Side-chain swaps in a minibinder against putative pterin-4-alpha-carbinolamine dehydratase

The target is putative pterin-4-alpha-carbinolamine dehydratase.

Target sequence: MTAQSQQKLSERKCAACSGQVEKLTAGEQLHLLDQLSEWSIENSHHLEKDYKFKNFKDALDWLNKIAEISEEENHHPDLYVGWGKVGIKIWTHKVDGLTTNDFILAAKIDQAENNKQ

Starting binder: GRPLFLQVLAYLFRGDKSYFLVRDLDRDPDELLVFREGEDGEFYEAASAQPSDEELREAAEALLEKAERWAR

Computed backbone of the complex, before any changes:
């Protein structure tokens, strides 16, 4: 029972929500949160992270990258963009809360952030 | 003052270009806008009610279909 728990979230693939998808407990949420960078959990319901940039174009470039990852995983967050800002909220509508898929997507976004150097 | 936020309703990619369907929460939440990436890498706003370009019109129709699907 160790292989799944040892695989980095960013190396996993989001599972289709057409089958059984279980809402995570608060303890499970906090355990997975330790693998993420600067995300917060709001009301045990969604992951949230905000990004700041020098201008609107840089914010749109980042939004574009998030959209690419989300399309690839077929898991789509709530996205907001403003002048020099990107906001993201990740949750699973089917369970009205957080599943492992939400954390997988967040980890891939973190990986993309680290790679844009 | 009020925050300037665009809510992203849908996105799609055609070739190496991207399109976003957005709502301006600060100005007119009933008006939908399309942003597209130009060949220079800059993003341009296009009015959702002005399909003066066949490519833009097709992209806008696809974005609306995705937005409806994602809202479910």
């Amino acid at each position: 029972m160790t292989a799944q728990s040892q695989q980095k979230l960013s190396e996993r693939k989001c599972a289709a929500c057409s089958g059984q998808v279980e809402k995570l407990t608060a303890g499970e949420q906090l355990h997975l949160l330790d693998q993420l960078s600067e995300w917060s959990i709001e009301n045990s319901h969604h992951l949230e992270k905000d990004y700041k940039f020098k201008n609107f174009k840089d914010a749109l470039d980042w939004l574009n990258k998030i959209a690419e990852i989300s399309e690839e995983e077929n898991h789509h967050p709530d996205l907001y963009v403003g002048w020099g800002k990107v906001g993201i909220k990740i949750w699973t509508h089917k369970v009205d809360g957080l599943t492992t898929n939400d954390f997988i997507l967040a980890a891939k976004i973190d990986q993309a952030e680290n790679n844009k150097q | 003052g009020r925050p300037l936020f665009l809510q992203v309703l849908a996105y799609l990619f055609r070739g190496d270009k991207s399109y976003f369907l957005v709502r301006d929460l600060d100005r007119d939440p009933d008006e939908l806008l399309v942003f597209r990436e130009g060949e220079d890498g800059e993003f341009y706003e296009a009015a959702s009610a002005q399909p003066s370009d066949e490519e833009l019109r097709e992209a806008a129709e696809a974005l609306l279909e995705k937005a409806e699907r994602w809202a479910r």

All structures and binding outcomes here are computed predictions, with no measurements behind them.

1. F5Y/L6M alters binder Phe5, which rests on target Tyr80, and Leu6, which touches target Val81 and hydrogen-bonds to its backbone. Judged against the starting design, the pair improves predicted binding and becomes the baseline. Both positions keep their contacts, Met6 also reaches target Phe56, and binder Leu4 gains a backbone bond to target Trp83. Longer pairing along the target's strand may explain the gain.

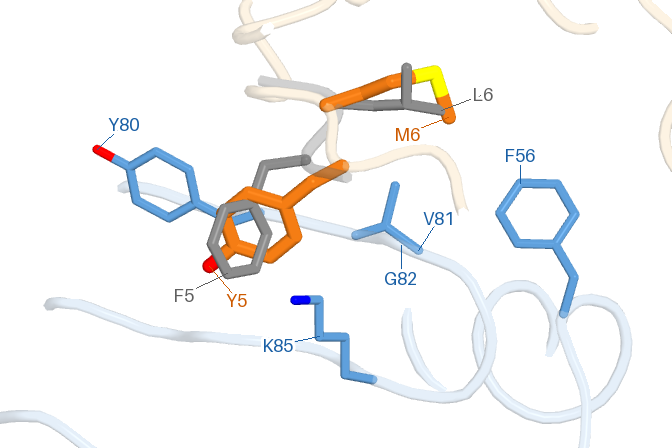
F5Y/L6M near target Phe56, Tyr80 and Val81, with old side chains gray, new ones orange and target residues blue. Each close-up shows one of several predicted models, with close polar atoms joined by dashes; the description keeps to bonds found in a majority of the models.

2. M6L/F35L/E37I/F43Y changes Met6 and Phe35, both against target Phe56, Glu37, which grazes target Asn64, and Phe43, against target Leu60 and Asn64. The variant shows a computed gain in affinity and is carried forward. Leu6 keeps the backbone bond and Ile37 meets target Leu60, while Leu35 and Tyr43 make little contact. Replacing a carboxylate with a hydrocarbon beside that leucine plausibly helps, though no swap is isolated.

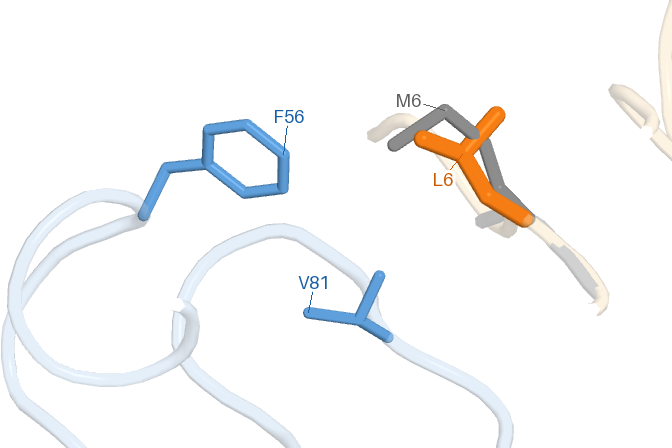
M6L beside target Phe56 and Val81.

3. P3A/L4A/F13Q/Y43M replaces Pro3 and Leu4, both engaging target Trp83, Phe13, lying on target Ala67 and Glu68, and the unengaged Tyr43. The predicted binding call is greatly weakened relative to the baseline. The contacts with target Trp83 vanish, Gln13 only brushes the helix, and binder Tyr11 loses target His76 and Leu79. The interface seems to loosen in two places at once.

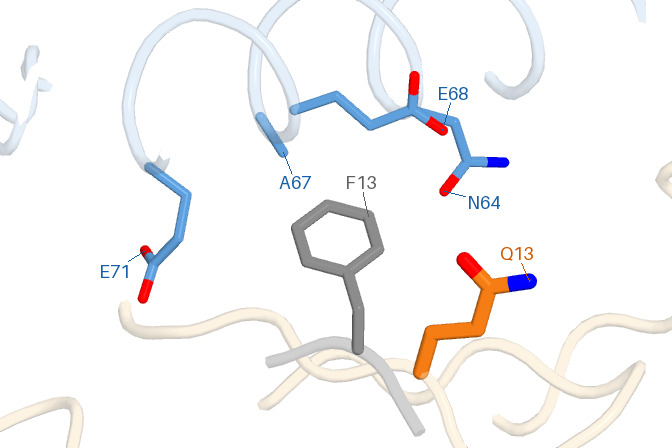
F13Q beside target Ala67, Glu68 and Glu71.

4. F13Y/L25D adds a hydroxyl to the ring on target Ala67 and Glu68 and replaces the leucine on target Tyr80. Here the pair sharply lowers predicted binding. Tyr13 still packs and adds hydrogen bonds to the target helix, but Asp25 leaves its partner. Lost nonpolar contact, or the cost of stripping water from the hydroxyl, may outweigh the new bonds.

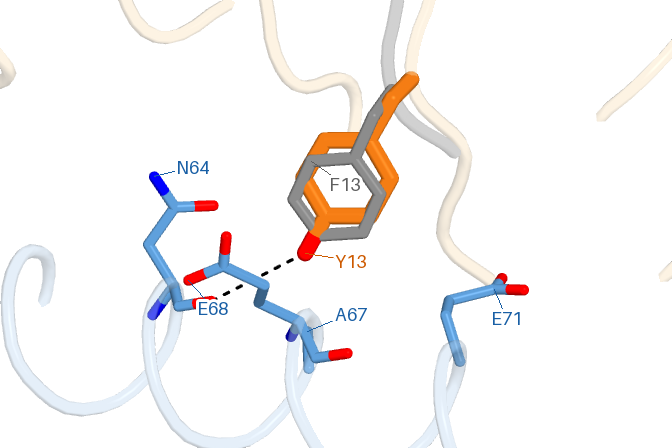
F13Y beside target Asn64, Ala67 and Glu68.

5. L4F/Y11F/F13Y/K66D changes Leu4, bonded to target Trp83, Tyr11, hydrogen-bonded to target His76, Phe13, on the target helix, and Lys66, salt-bridged to target Glu71. Taken as a set, the swaps appear to disfavor modelled binding strongly. No reliable pose emerges. Phe11 lacks the bonding hydroxyl and Asp66 could repel the glutamate, so both are suspects.

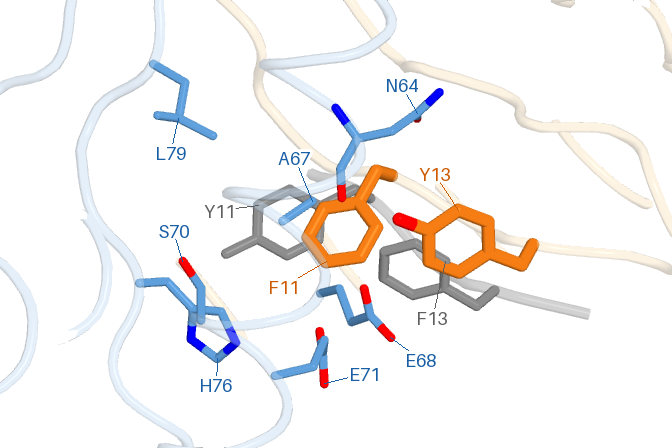
Y11F/F13Y with target Ala67, Glu71 and His76.

6. L4M/Y11I/F13T/Y44F alters Leu4 at target Trp83, both rings on target Ala67, and Tyr44 on target Phe56 and Leu60. Judged against the baseline, it confers greatly diminished predicted binding. The pose shifts, Ile11 meets target Leu63, and the other new residues touch little. Short, branched side chains probably cannot cover the helix as the rings do.

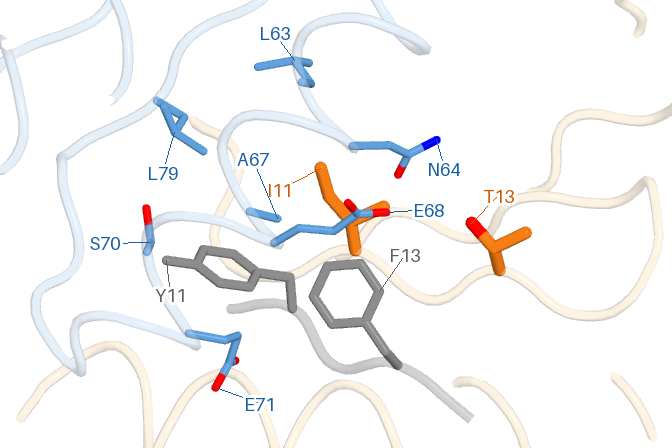
Y11I/F13T near target Leu63, Asn64 and Ala67.

7. F20Y/Y43F/Y44F/K66E changes Phe20, on target Leu63, Asn64 and Ala67, the unengaged Tyr43, Tyr44, on target Phe56 and Leu60, and the salt-bridging Lys66. The variant shows a large computed loss in affinity. Tyr20 adds a hydrogen bond to target Asn64 and Phe43 takes over the contacts of position 44, but the salt bridge disappears. Charge reversal near target Glu71 is a likely cause.

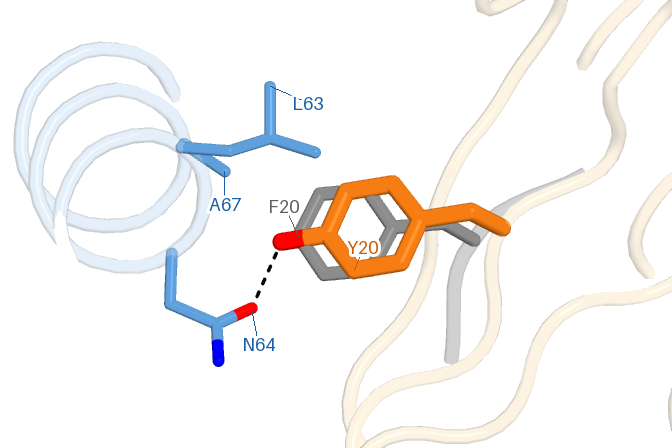
F20Y beside target Leu63, Asn64 and Ala67.

8. Y44D/A49S removes a ring from target Phe56 and Leu60 and alters a loop alanine with no stable partner. The predicted binding call is improved, and this becomes the baseline. Neither new residue holds on to the target, so the contacts do not explain the gain.

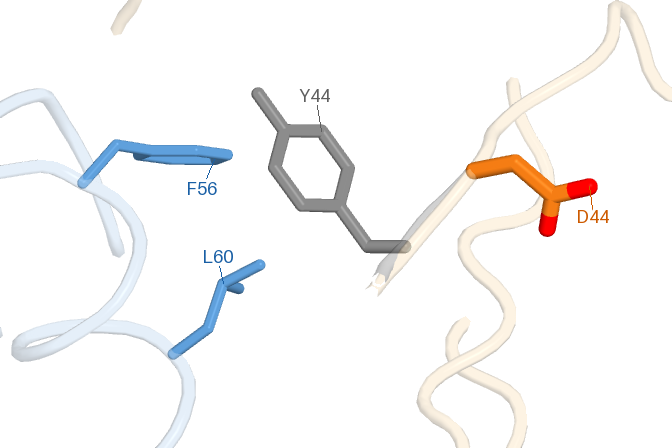
Y44D with target Phe56 and Leu60.

9. Y5N/Q7R/L12M/D26A changes Tyr5, on target Tyr80, Val81 and Lys85, Gln7, also on Tyr80, and two noncontacting residues. Here the swaps keep predicted binding about steady, and the baseline stays. Arg7 adds a salt bridge to target Asp78, while Asn5 makes only light contact. The effects may cancel, or each may be small.

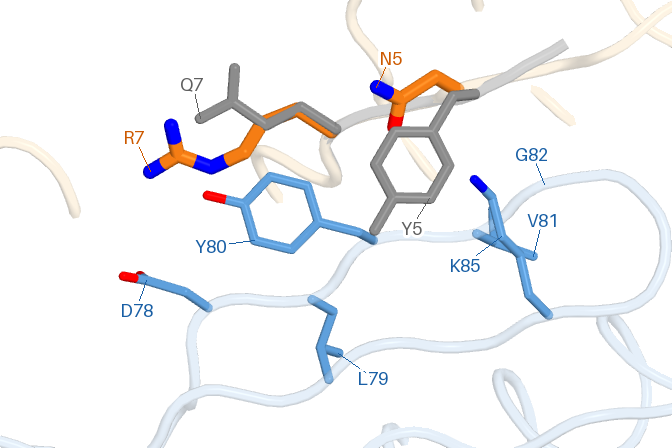
Y5N/Q7R near target Asp78, Tyr80 and Val81.

10. Y5L/F13N/F20W/W70T replaces Tyr5 on the target strand, Phe13 and Phe20 on its helix, and Trp70 on its His76. Taken together, these appear to disfavor predicted binding heavily. Trp20 retains target Leu63 and Asn64, but the other three largely disengage, and binder Tyr11 loses target His76 and Leu79. The rings may support their neighbors' contacts as well as their own.

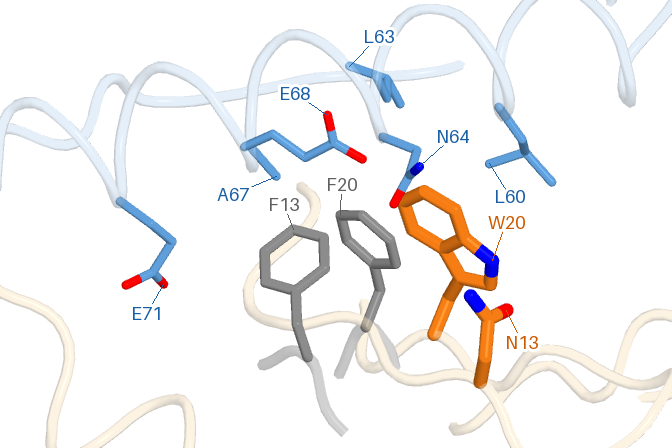
F13N/F20W near target Leu63, Asn64 and Ala67.

11. Y5R/E42F swaps the tyrosine on target Tyr80, Val81 and Lys85, and a glutamate without lasting contact. Judged against the baseline, it confers essentially no change in predicted binding and is not kept. Arg5 just skims target Val81 and Phe42 finds no partner, suggesting that the ring at position 5 is dispensable.

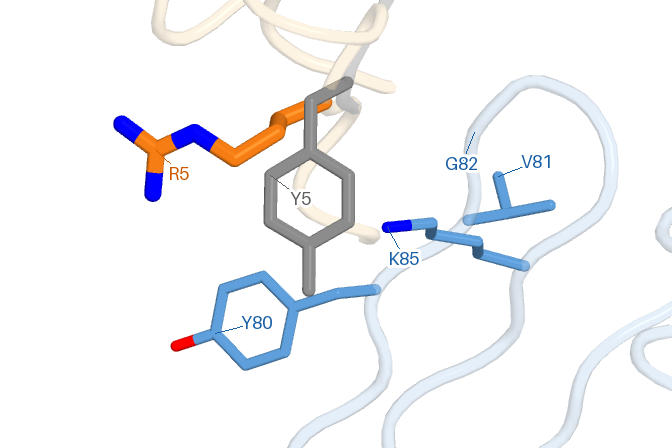
Y5R beside target Tyr80, Val81 and Lys85.

12. L4A/Y5N/Q7R/E39P changes Leu4, now only grazing target Val81 to Trp83, Tyr5 and Gln7, both on target Tyr80, and the noncontacting Glu39. The variant shows a computed gain in affinity and becomes the baseline. Ala4 makes a backbone hydrogen bond to target Lys85. Binder Pro3 meets target Phe56 and pairs with the backbone of target Trp83, on which binder Arg2 now rests. Since Y5N/Q7R also appears in the neutral variant 9, L4A or E39P may matter more, with the small alanine perhaps letting the terminus settle.

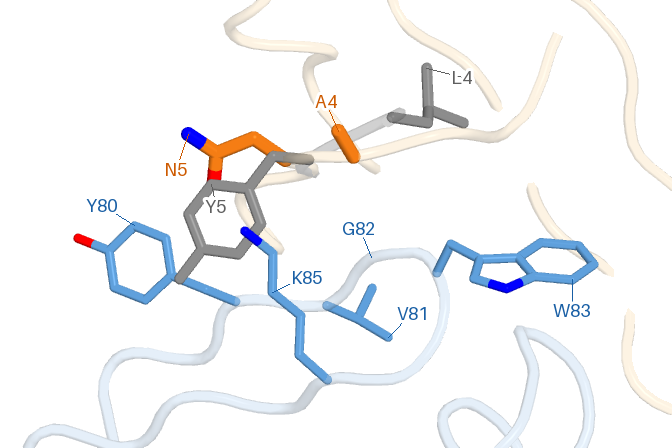
L4A/Y5N near target Tyr80, Trp83 and Lys85.

13. Y11R/F13R replaces Tyr11, on target Ala67, Glu71, His76 and Leu79, and Phe13, on target Ala67, Glu68 and Glu71. The predicted binding call is greatly weakened, and the binder has no dependable placement. Despite the nearby glutamates, this patch seems to need ring packing more than positive charge.

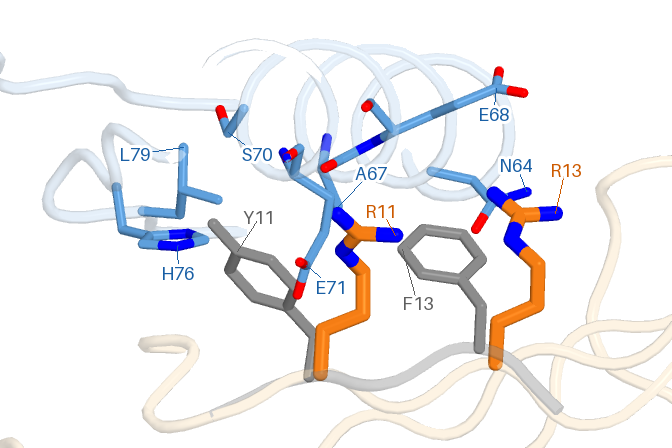
Y11R/F13R laid onto the earlier pose, near target Ala67, Glu68 and Glu71.

14. F20L/K66D/W70A/R72N changes Phe20 on the target helix and the residues touching target Glu71, His76 and His93, respectively. Here the swaps steeply lower predicted binding. No trustworthy pose is found. Removing two rings and reversing the salt-bridging charge probably takes away too much support.

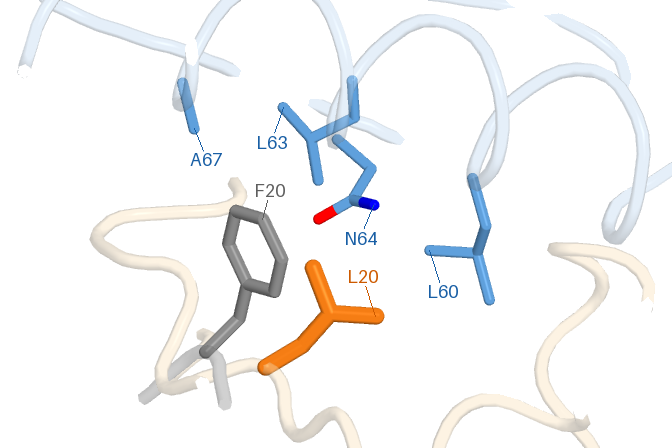
F20L laid onto the earlier pose, near target Leu63, Asn64 and Ala67.

15. R2Y/F20H/D40N/R72P alters Arg2 on target Trp83, Phe20 on the target helix, Asp40 near target Lys57, and Arg72 on target His93. Taken as a whole, it appears to disfavor modelled binding. The binder docks differently, with none of the new residues in stable contact. Histidine may be too polar for the surface at target Leu63 and Ala67.

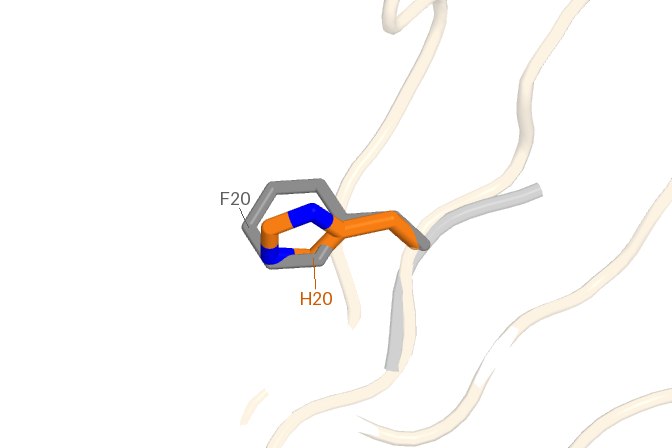
F20H with the old binder laid onto the new pose and no target residue near enough to draw.

16. Y11F/F20W removes the hydroxyl from the tyrosine bonded to target His76 and enlarges the ring on target Leu63, Asn64 and Ala67. Judged against the baseline, it confers diminished predicted binding. Phe11 loses the hydrogen bond and target Leu79. Trp20 keeps its partners, but binder Val8 loses target Leu63. Either the missing hydroxyl or crowding by tryptophan could be responsible.

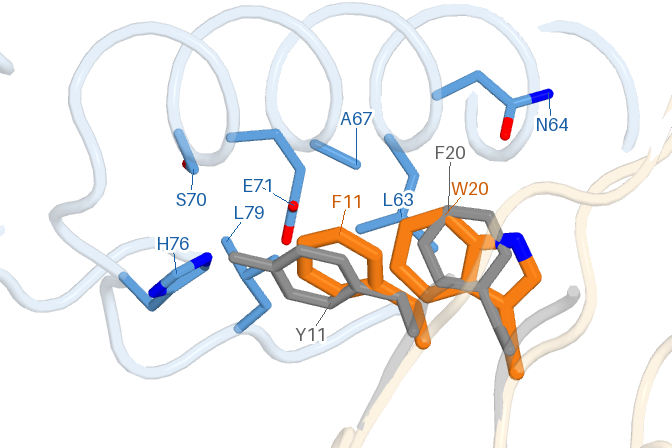
Y11F/F20W near target Leu63, Ala67 and His76.

17. Y11R/E42F replaces the tyrosine bonded to target His76 and a glutamate now grazing target Lys57. The variant shows a large computed loss in affinity, with no reliable pose. Because E42F is tolerated in variant 11, Arg11 is the likelier cause.

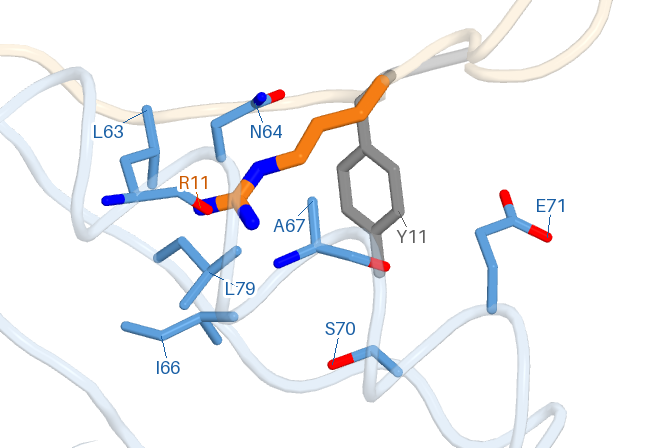
Y11R laid onto the earlier pose, near target Ala67, Glu71 and Leu79.

18. A4G/L6F/Y11D/L35V changes Ala4 at target Lys85, Leu6 on target Phe56 and Val81, Tyr11 at target His76, and Leu35, lightly touching target Phe56 and Leu60. The predicted binding call is greatly weakened. Phe6 preserves its contacts, but Asp11 hardly reaches the helix, binder Phe13 loses packing, and binder Pro3 loses its backbone bond. A short acid probably cannot fill the tyrosine's site, and glycine may loosen the terminus.

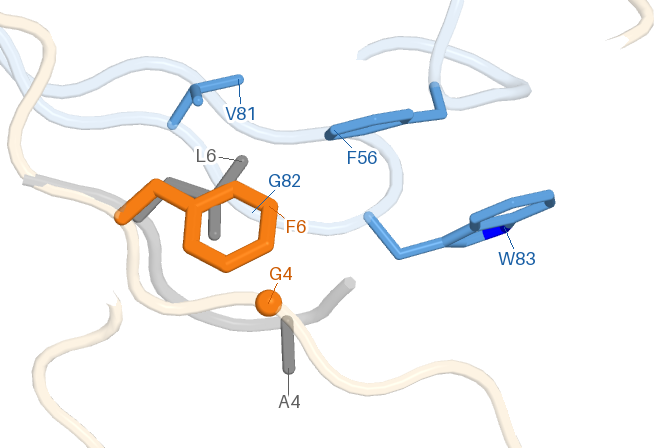
A4G/L6F near target Phe56, Val81 and Trp83.

19. R2V/P3A/V8P/Y11F alters Arg2 and Pro3 at target Trp83, Val8, backbone-paired with target Leu79, and Tyr11 at target His76. Here the swaps sharply lower predicted binding. The pose changes, the first three positions disengage, and Phe11 pairs with target Val81. Proline lacks an amide hydrogen, so Pro8 plausibly breaks the original strand pairing.

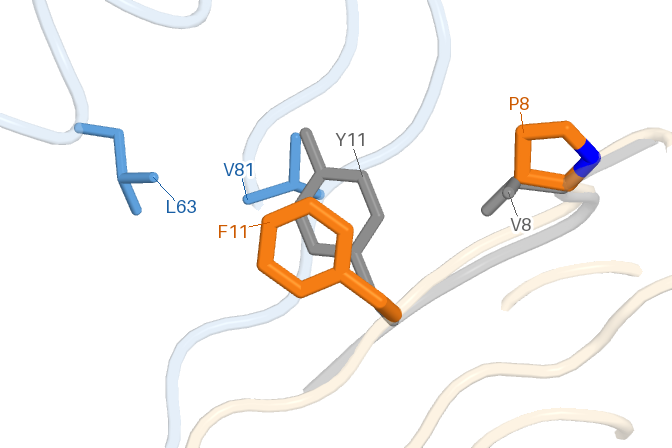
V8P/Y11F with the old binder laid onto the new pose, near target Leu63 and Val81.

The best design is variant 12, which builds on variants 1, 2 and 8. It is predicted to bind far better than the start, with a confidently modelled interface.

Final binder: GRPANLRVLAYLFRGDKSYFLVRDLDRDPDELLVLRIGPDGEYDEAASSQPSDEELREAAEALLEKAERWAR

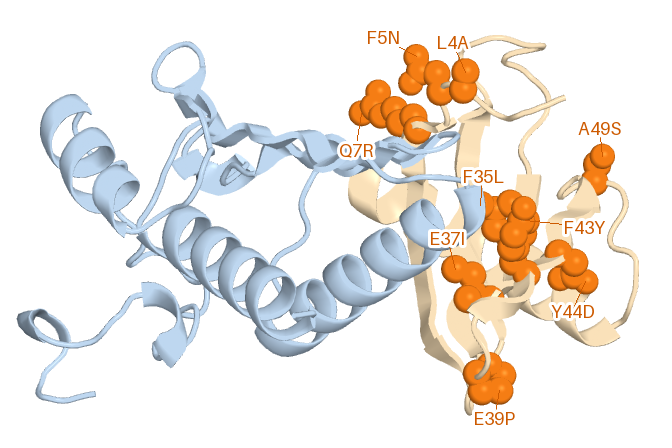
The final complex, with the target pale blue, the binder pale orange and side chains that differ from the start as orange spheres.

The predictions favor a binder that pairs with the target's strand and covers the adjoining helix with aromatic rings. Binder Pro3, Leu6 and Val8 make backbone bonds to target Trp83, Val81 and Leu79, with nonpolar side chains packing alongside and a small alanine at position 4. Binder Tyr11, Phe13 and Phe20 surround target Ala67, and the tyrosine also bonds to target His76. Every variant that alters one of these three rings fares worse, although each carries other swaps too.

Around this core, the predictions favor nonpolar Leu25 and Ile37 against target Tyr80 and Leu60, Trp70 against target His76, and a positive Lys66 opposite target Glu71. Binder positions 5, 7 and 42 tolerate quite different side chains, and position 44 needs no ring. The predictions argue against charged or small residues in the aromatic cluster, an acid at position 25 or 66, and proline within the pairing strand. An added hydrogen bond or salt bridge does not by itself assure better predicted binding.